# Design review: a minibinder for a Clostridiales NusB/RsmB/TIM44 domain protein

The target is a NusB/RsmB/TIM44 domain-containing protein from a Clostridiales bacterium, possibly a single domain of it.

Target sequence: MPQTARETALKILGRCRRDGAFSDALLASAVKEAALSEKDSALCTRLCYGVLQNAALCDFYIDSFSIGRSGKIEPKVRDILRLSVYQILFMDKIPPHAAVSEGVELCKKNSLSRASGFVNALLRKIVSQRDSLPEVPREDGTSYLSVKYSHPRELVGLLLTHFDFDFTEGLLCANNTPYQLLYSLILQN

Starting binder, with 64 residues and three helices: MSEEEIKEEIIERMKKVLIEFVEKFPGTGGIALHLKKKIEELAEAGNYEEAKKIVEKLEKIVNQ

Here is the predicted structure of the unmutated complex.
Amino acid sequence: MPQTARETALKILGRCRRDGAFSDALLASAVKEAALSEKDSALCTRLCYGVLQNAALCDFYIDSFSIGRSGKIEPKVRDILRLSVYQILFMDKIPPHAAVSEGVELCKKNSLSRASGFVNALLRKIVSQRDSLPEVPREDGTSYLSVKYSHPRELVGLLLTHFDFDFTEGLLCANNTPYQLLYSLILQN
Amino acid sequence: MSEEEIKEEIIERMKKVLIEFVEKFPGTGGIALHLKKKIEELAEAGNYEEAKKIVEKLEKIVNQ
Repeated sequence: MPQTARETALKILGRCRRDGAFSDALLASAVKEAALSEKDSALCTRLCYGVLQNAALCDFYIDSFSIGRSGKIEPKVRDILRLSVYQILFMDKIPPHAAVSEGVELCKKNSLSRASGFVNALLRKIVSQRDSLPEVPREDGTSYLSVKYSHPRELVGLLLTHFDFDFTEGLLCANNTPYQLLYSLILQN
Repeated sequence: MSEEEIKEEIIERMKKVLIEFVEKFPGTGGIALHLKKKIEELAEAGNYEEAKKIVEKLEKIVNQ
């Protein structure tokens, strides 16, 4: 049976977790191995980067709605939850209930059927409260920005030592300059 | 080391680590350019220890 974009993304996320590394080469190899169409390749790419770039925020919501079970979520189940949460929160063209049903299907396809009830219940709750999600706590500005924008706490702390809070937040959420221009700007004196 | 040698070392380390940083963390080009500016300001002002601290923190972040 052909792999879906979501199945391929899950495999990539699992490899990243076990190997501690992600690369464009890993993504390209996995997409080719799965024989994804151009459209499914683009979806898989968006899911992988989206989850990796928003993992801390996705985890914040997963933990908020798991009520004391957050430390007990099996790593592969958490990867599935991250994929669905990213789609629910960031991908307007994906119906939220499709993101839920696809997450349950991934559980079944990956020998995690025992977790499908938990996954279904958690994701449905996130969907139902989508317009009133818990806020990331603001009492510690470094932790707030680190979780909200999924940047390493050490980097956020460094930025806040040298830039004010509003400016730092703008940096963390801003779109980036193309790589070719960045090399030129970094190397010039 | 002379002040000129310290400044040159800071700038060379900065250039290397900022390239590694943007390669490792896609989407951070704006962060990298503002950190470059801050390091250069500190080094130009003679604040070599503060400039070096930023470079060292970046090196730790990249090598995590």

The site is mostly helical. Target Leu155, Leu158, Leu159, Phe167 and Leu171 form one hydrophobic patch, and Leu182, Tyr183, Leu185 and Ile186 form another near the end of the chain.

All contacts and outcomes here come from computed structures assessed at the interface, not from measurements. Each variant is made from, and compared with, the best design so far, called the reference. Mutations are always in the binder.

## Ile61→Met

Ile61, in helix 3, rests against target Glu154 and Leu155. Next to the reference, the Ile61→Met variant is predicted to bind worse. Methionine keeps both contacts and adds target Leu158, but binder Val22 loses target Ile186. The local gain may come at the expense of fit elsewhere, and the starting design remains the reference.

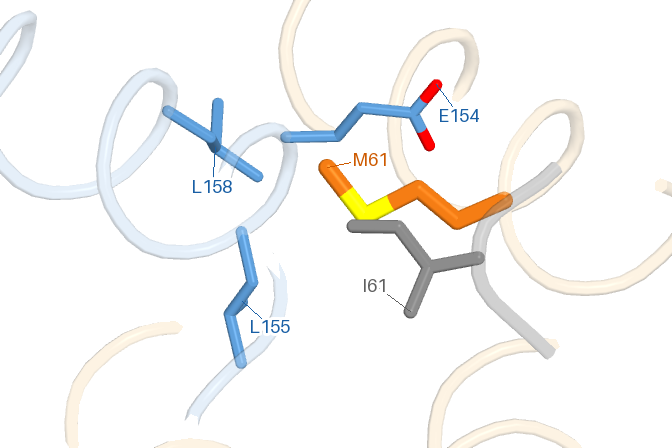
Ile61→Met beside target Glu154, Leu155 and Leu158, with the old side chain gray, the new one orange and target residues blue. In every panel, a dashed line is a polar contact in that particular model; the discussion ignores those that don't recur across predictions.

## Thr28→Gln + Lys36→Ser

Loop residue Thr28 grazes target His151 and Asn176. Lys36, in helix 2, lies against target Leu185 and Ile186 and hydrogen-bonds to the Gln188 backbone. With both mutations, computed binding comes out far weaker, and the pair is dropped. No reliable pose emerges. Serine is probably too short to replace lysine's contacts, but the two effects cannot be separated.

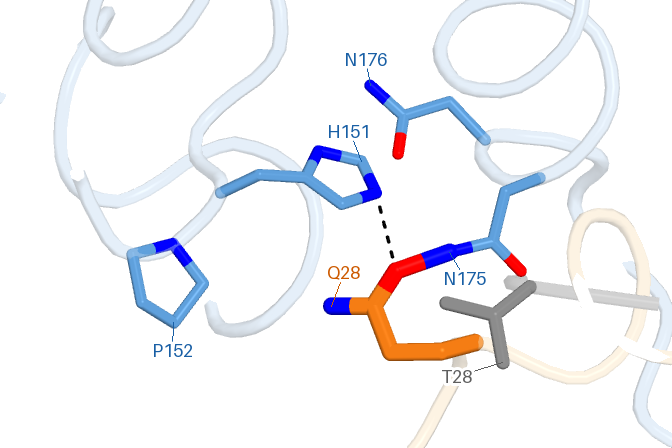
Thr28→Gln with target His151, Pro152, Asn175 and Asn176.

## Val22→Phe

Val22, in helix 1, touches target Ile186. Introducing phenylalanine sharply decreases predicted affinity, so valine stays. The binder cannot be placed with confidence; one possibility is that the ring is too bulky for this space.

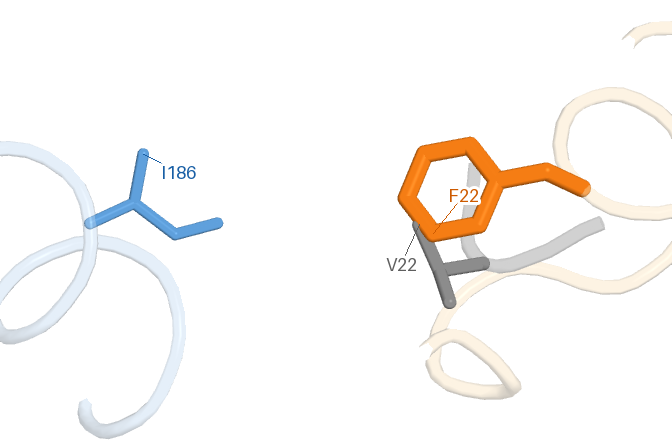
Val22→Phe beside target Ile186.

## His34→Phe + Ile61→Met

His34, in helix 2, contacts target Phe167 and Leu171, while Ile61 meets target Glu154 and Leu155. With this pair, the binder is expected to bind far more avidly, and the variant becomes the reference.

Phe34 keeps histidine's partners and adds target Phe163, while Met61 touches the same residues as isoleucine. Binder Glu23 gains target Phe22 and binder Thr28 settles against target His151, although binder Leu35, Ile54 and Leu58 each lose a contact. Since Met61 alone is unfavorable, the gain points to Phe34, whose nonpolar ring probably suits this aromatic patch better than polar histidine does.

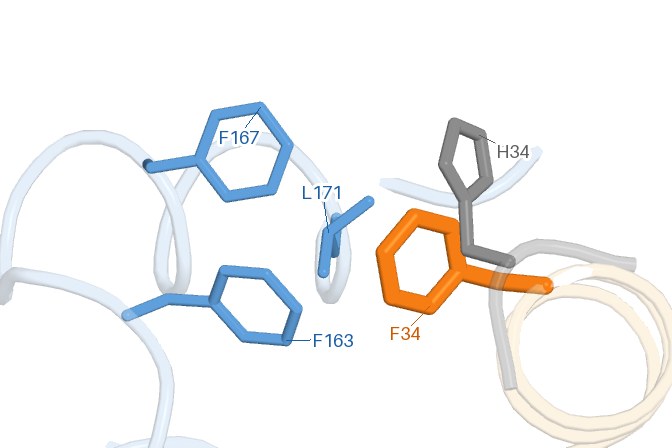
His34→Phe among target Phe163, Phe167 and Leu171.

## Phe34→Leu

Phe34 now sits against target Phe163, Phe167 and Leu171. Next to the reference, the leucine variant is modelled to bind worse and is set aside. Leu34 misses target Phe167, and binder Glu23 loses its packing against target Phe22. Leucine is hydrophobic too, but seems to cover the patch less fully.

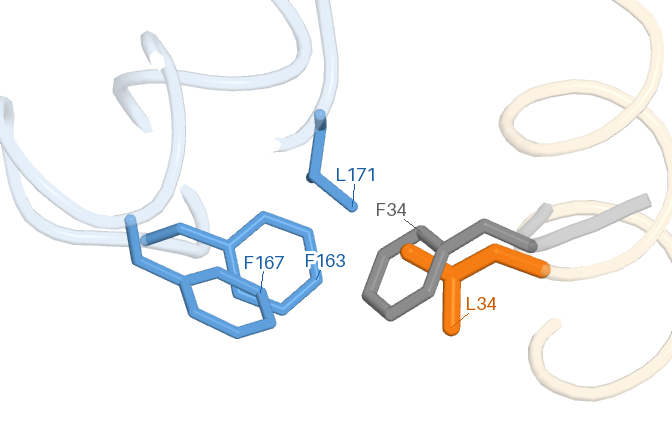
Phe34→Leu with target Phe163, Phe167 and Leu171.

## Lys36→Ala

Lys36 spans target Leu185 and Ile186 and bonds to the Gln188 backbone. With alanine, predicted binding comes out far weaker, so lysine stays. Ala36 has no stable partner, and binder Lys15 loses its hold on target Leu187 and Asn189. New backbone hydrogen bonds from binder Gly27 and Gly30 to target Asn175 do not make up the difference. Lys36 appears to help secure the target's C-terminal stretch.

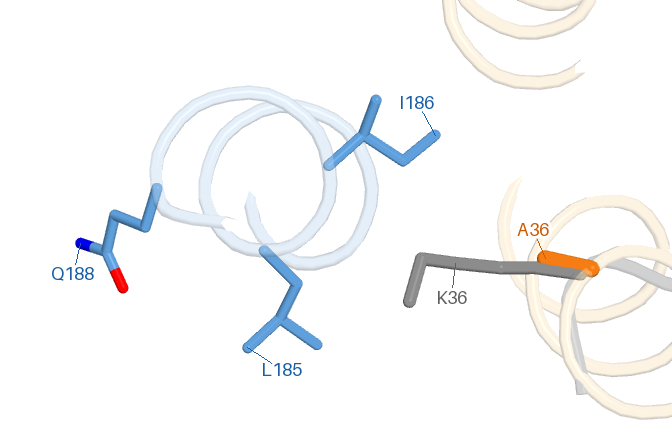
Lys36→Ala with target Leu185, Ile186 and Gln188.

## Phe34→Met + Lys38→Trp

Phe34 contacts target Phe163, Phe167 and Leu171, while Lys38, a turn further along helix 2, only brushes Phe163. Introducing both mutations leaves predicted affinity about unchanged, and the reference stands. Met34 gives up target Phe167, while Trp38 picks up target His162. A loss and a gain may cancel, though neither mutation is tested alone.

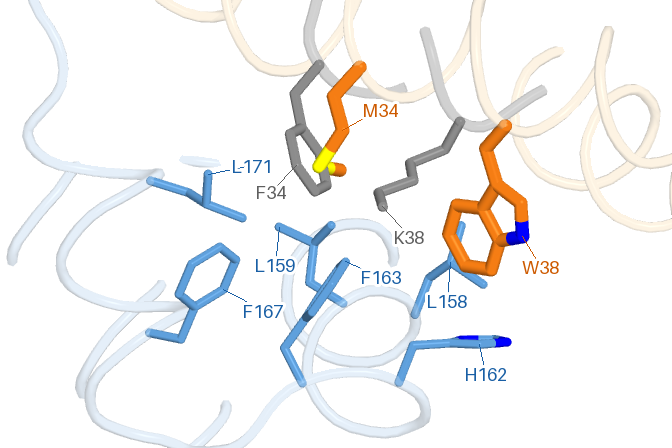
Phe34→Met + Lys38→Trp with target residues including His162, Phe163, Phe167 and Leu171.

## Glu23→Leu

Glu23, in helix 1, lies against target Phe22 and Tyr183, with a backbone-to-backbone hydrogen bond to the former and another hydrogen bond to the latter. With leucine, the binder is expected to bind less avidly, so glutamate stays. Leu23 retains the backbone bond and touches target Ser23, but loses the Tyr183 bond and the packing against both aromatic residues. The position seems to need a polar tip.

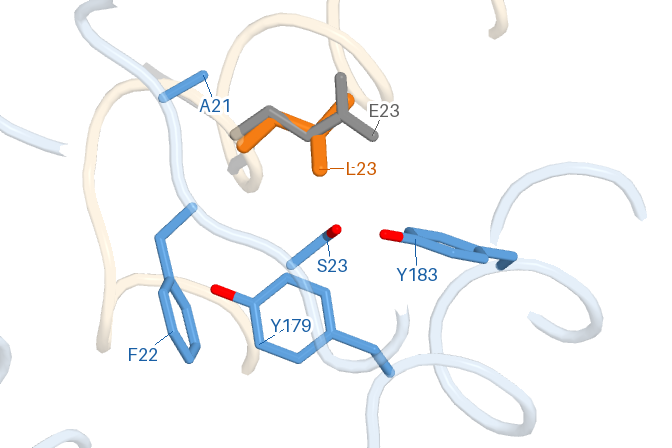
Glu23→Leu with target Ala21, Phe22, Ser23, Tyr179 and Tyr183.

## Phe21→Lys

Phe21, in helix 1, leans on target Leu155. Next to the reference, the lysine variant is predicted to bind far worse and is discarded. There is no dependable pose to inspect, but trading a ring for a charge beside a hydrophobic patch is plausibly costly.

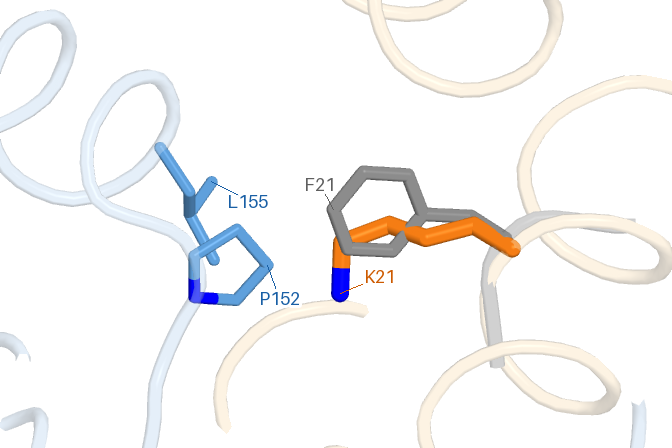
Phe21→Lys, laid onto the earlier design's pose, near target Pro152 and Leu155.

## Phe25→Leu

Phe25, in the loop after helix 1, rests on target Pro152. With leucine, computed binding comes out weaker, and the reference is kept. The pose shifts and Leu25 meets target Leu158 instead. Binder Gly27 and Gly30 bond to target Asn175, while binder Lys15 releases target Leu187 and Asn189. The ring against proline may help set the binder's orientation.

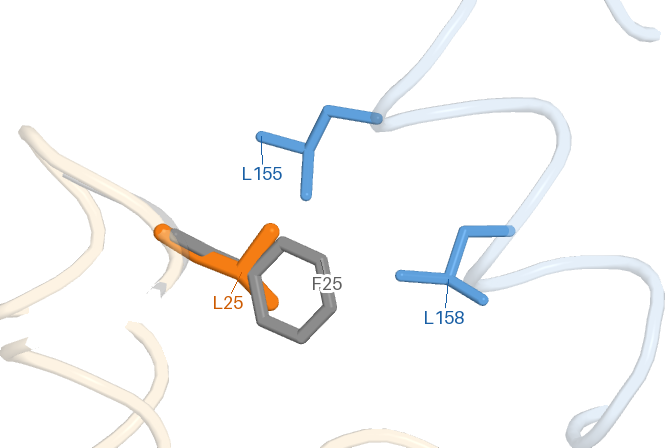
Phe25→Leu near target Leu155 and Leu158, with the old binder laid onto the new pose.

## Phe25→Val

Here the same ring on target Pro152 gives way to a short, branched side chain. Introducing valine greatly decreases predicted affinity, so Phe25 stays. Val25 only skims target Leu155, the pose again moves, and binder Lys15 loses the same partners. Being smaller than leucine, valine probably replaces even less of the ring's surface.

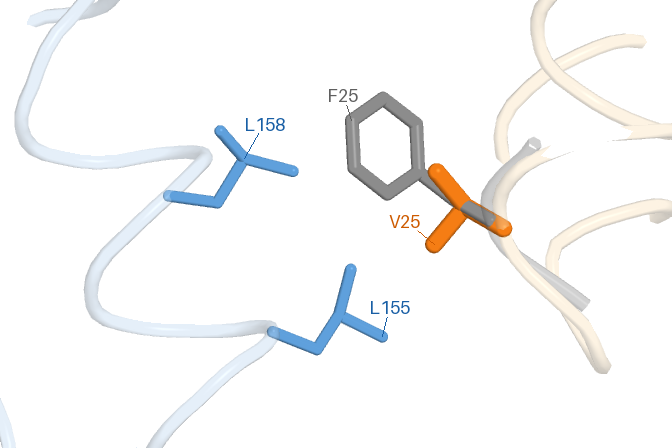
Phe25→Val near target Leu155 and Leu158, with the old binder laid onto the new pose.

## Val22→Asn + Phe34→Val

In the reference, Val22 contacts target Tyr179, Leu182 and Ile186, with a backbone hydrogen bond to Tyr179. Phe34 covers target Phe163, Phe167 and Leu171. With both mutations, the binder is expected to bind less avidly, and neither is kept.

In a shifted pose, Val34 still reaches all of phenylalanine's partners, but Asn22 makes no lasting contact and binder Lys15 loses target Leu187 and Asn189. Polar asparagine may suit its hydrophobic neighbors poorly, though either mutation could be responsible.

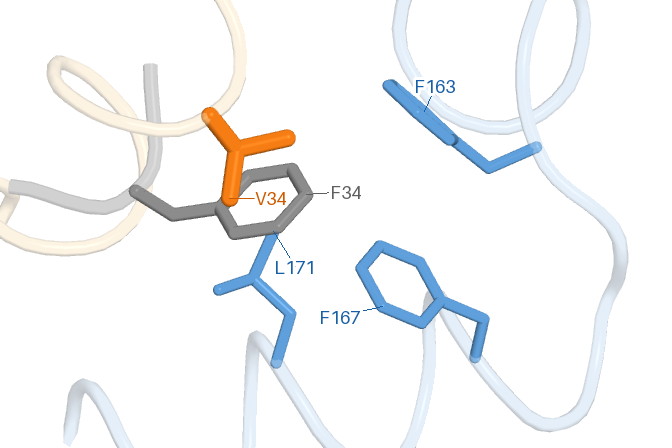
Phe34→Val with target Phe163, Phe167 and Leu171.

## Lys36→Gln

Lys36 engages target Leu185, Ile186 and the Gln188 backbone. Next to the reference, the glutamine variant is modelled to bind worse and is not retained. Gln36 just grazes Leu185, binder Lys15 loses target Leu187, and binder Val22 loses its bond to target Tyr179. The penalty is smaller than for alanine, perhaps because glutamine preserves some of lysine's reach.

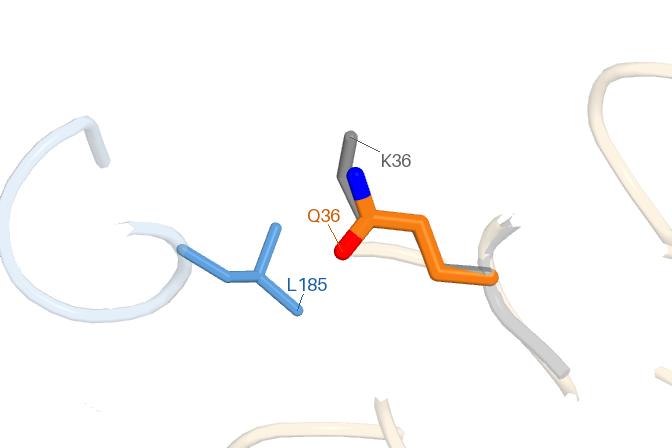
Lys36→Gln beside target Leu185, with the old binder laid onto the new pose.

## Lys38→Tyr

Lys38 makes only glancing contact with target Phe163. With tyrosine, predicted binding comes out stronger, and this variant becomes the reference. Tyr38 lies against target His162 and Phe163 and hydrogen-bonds to His162, which binder Glu50 and Ile54 now also engage. A ring bearing a hydroxyl probably suits this partly polar edge of the patch by offering both packing and a hydrogen bond.

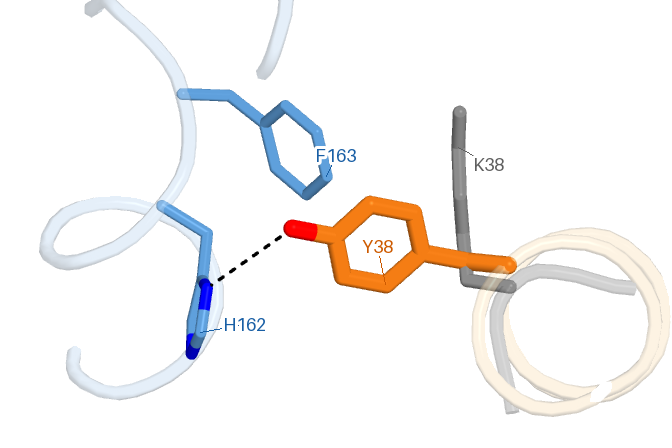
Lys38→Tyr with target His162 and Phe163.

## Ile31→His + Tyr38→Gln

Ile31, in helix 2, nestles among target His151, Leu155, Leu159, Leu171 and Leu172, while Tyr38 holds target His162 and Phe163. Introducing both mutations steeply decreases predicted affinity, and the pair is dropped. No trustworthy pose results. Placing polar histidine among leucines and removing the tyrosine ring could each contribute.

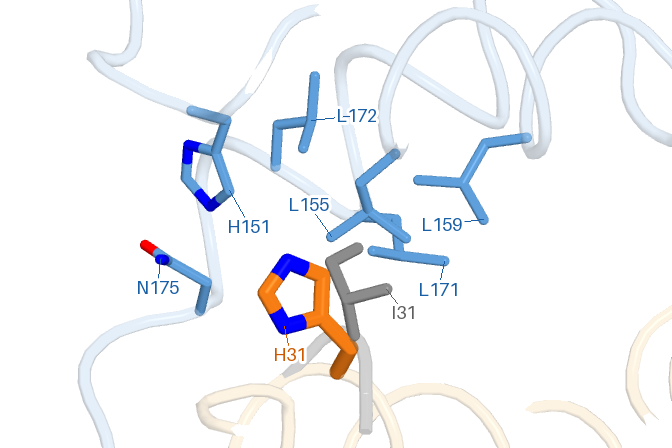
Ile31→His with target His151, Leu155, Leu159, Leu171, Leu172 and Asn175.

## Leu18→Met

Leu18, in helix 1, touches target Ile186. With methionine, the binder is expected to bind much as before, so leucine stays. Met18 keeps that contact, suggesting that either hydrophobic side chain serves. Binder Leu33 and Leu35 gain target Ile186 and Leu159, respectively, without evident benefit.

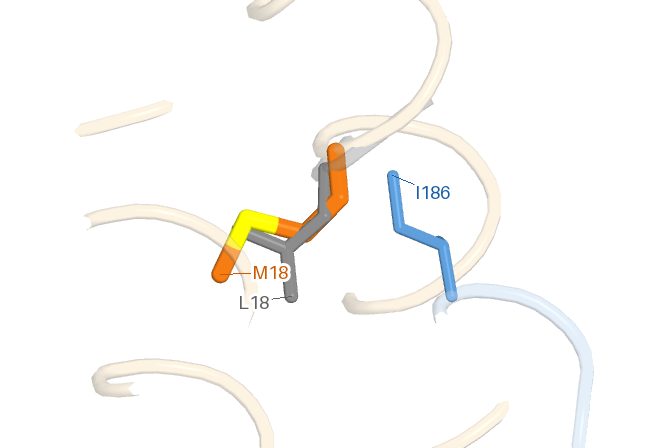
Leu18→Met beside target Ile186.

## The resulting design and what the target wants

The best design overall carries His34→Phe + Lys38→Tyr + Ile61→Met. It is predicted to bind far better than the starting design, with a confidently modelled interface.

Final sequence: MSEEEIKEEIIERMKKVLIEFVEKFPGTGGIALFLKKYIEELAEAGNYEEAKKIVEKLEKMVNQ

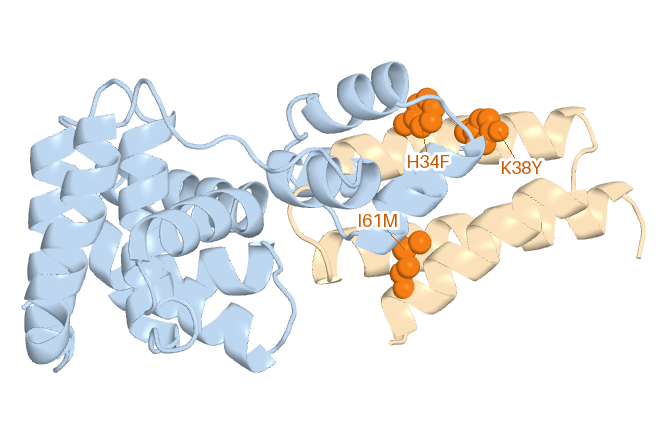
The whole final complex, with the target pale blue, the binder pale orange and side chains that differ from the start as orange spheres.

The predictions favor hydrophobic binder residues against the target's leucine and phenylalanine patch: Phe21, Phe34 and probably Ile31, which is mutated only in a pair. At its edge they favor Tyr38, whose ring and hydroxyl meet target His162. Binder Phe25 on target Pro152 appears to maintain the pose.

Toward the target's C-terminus, they favor a compact hydrophobic residue at binder position 22, Glu23 bonding to target Tyr183, and a long Lys36 reaching the target backbone. Binder Lys15 is never mutated, but its contacts disappear in several variants with weaker predicted binding. Position 18 accepts leucine or methionine, and Met61 is carried along without evidence of a benefit of its own.

The predictions argue against shrinking Phe25, Phe34 or Lys36, putting lysine at position 21 or a bulky ring at 22, and removing the polar tip at 23.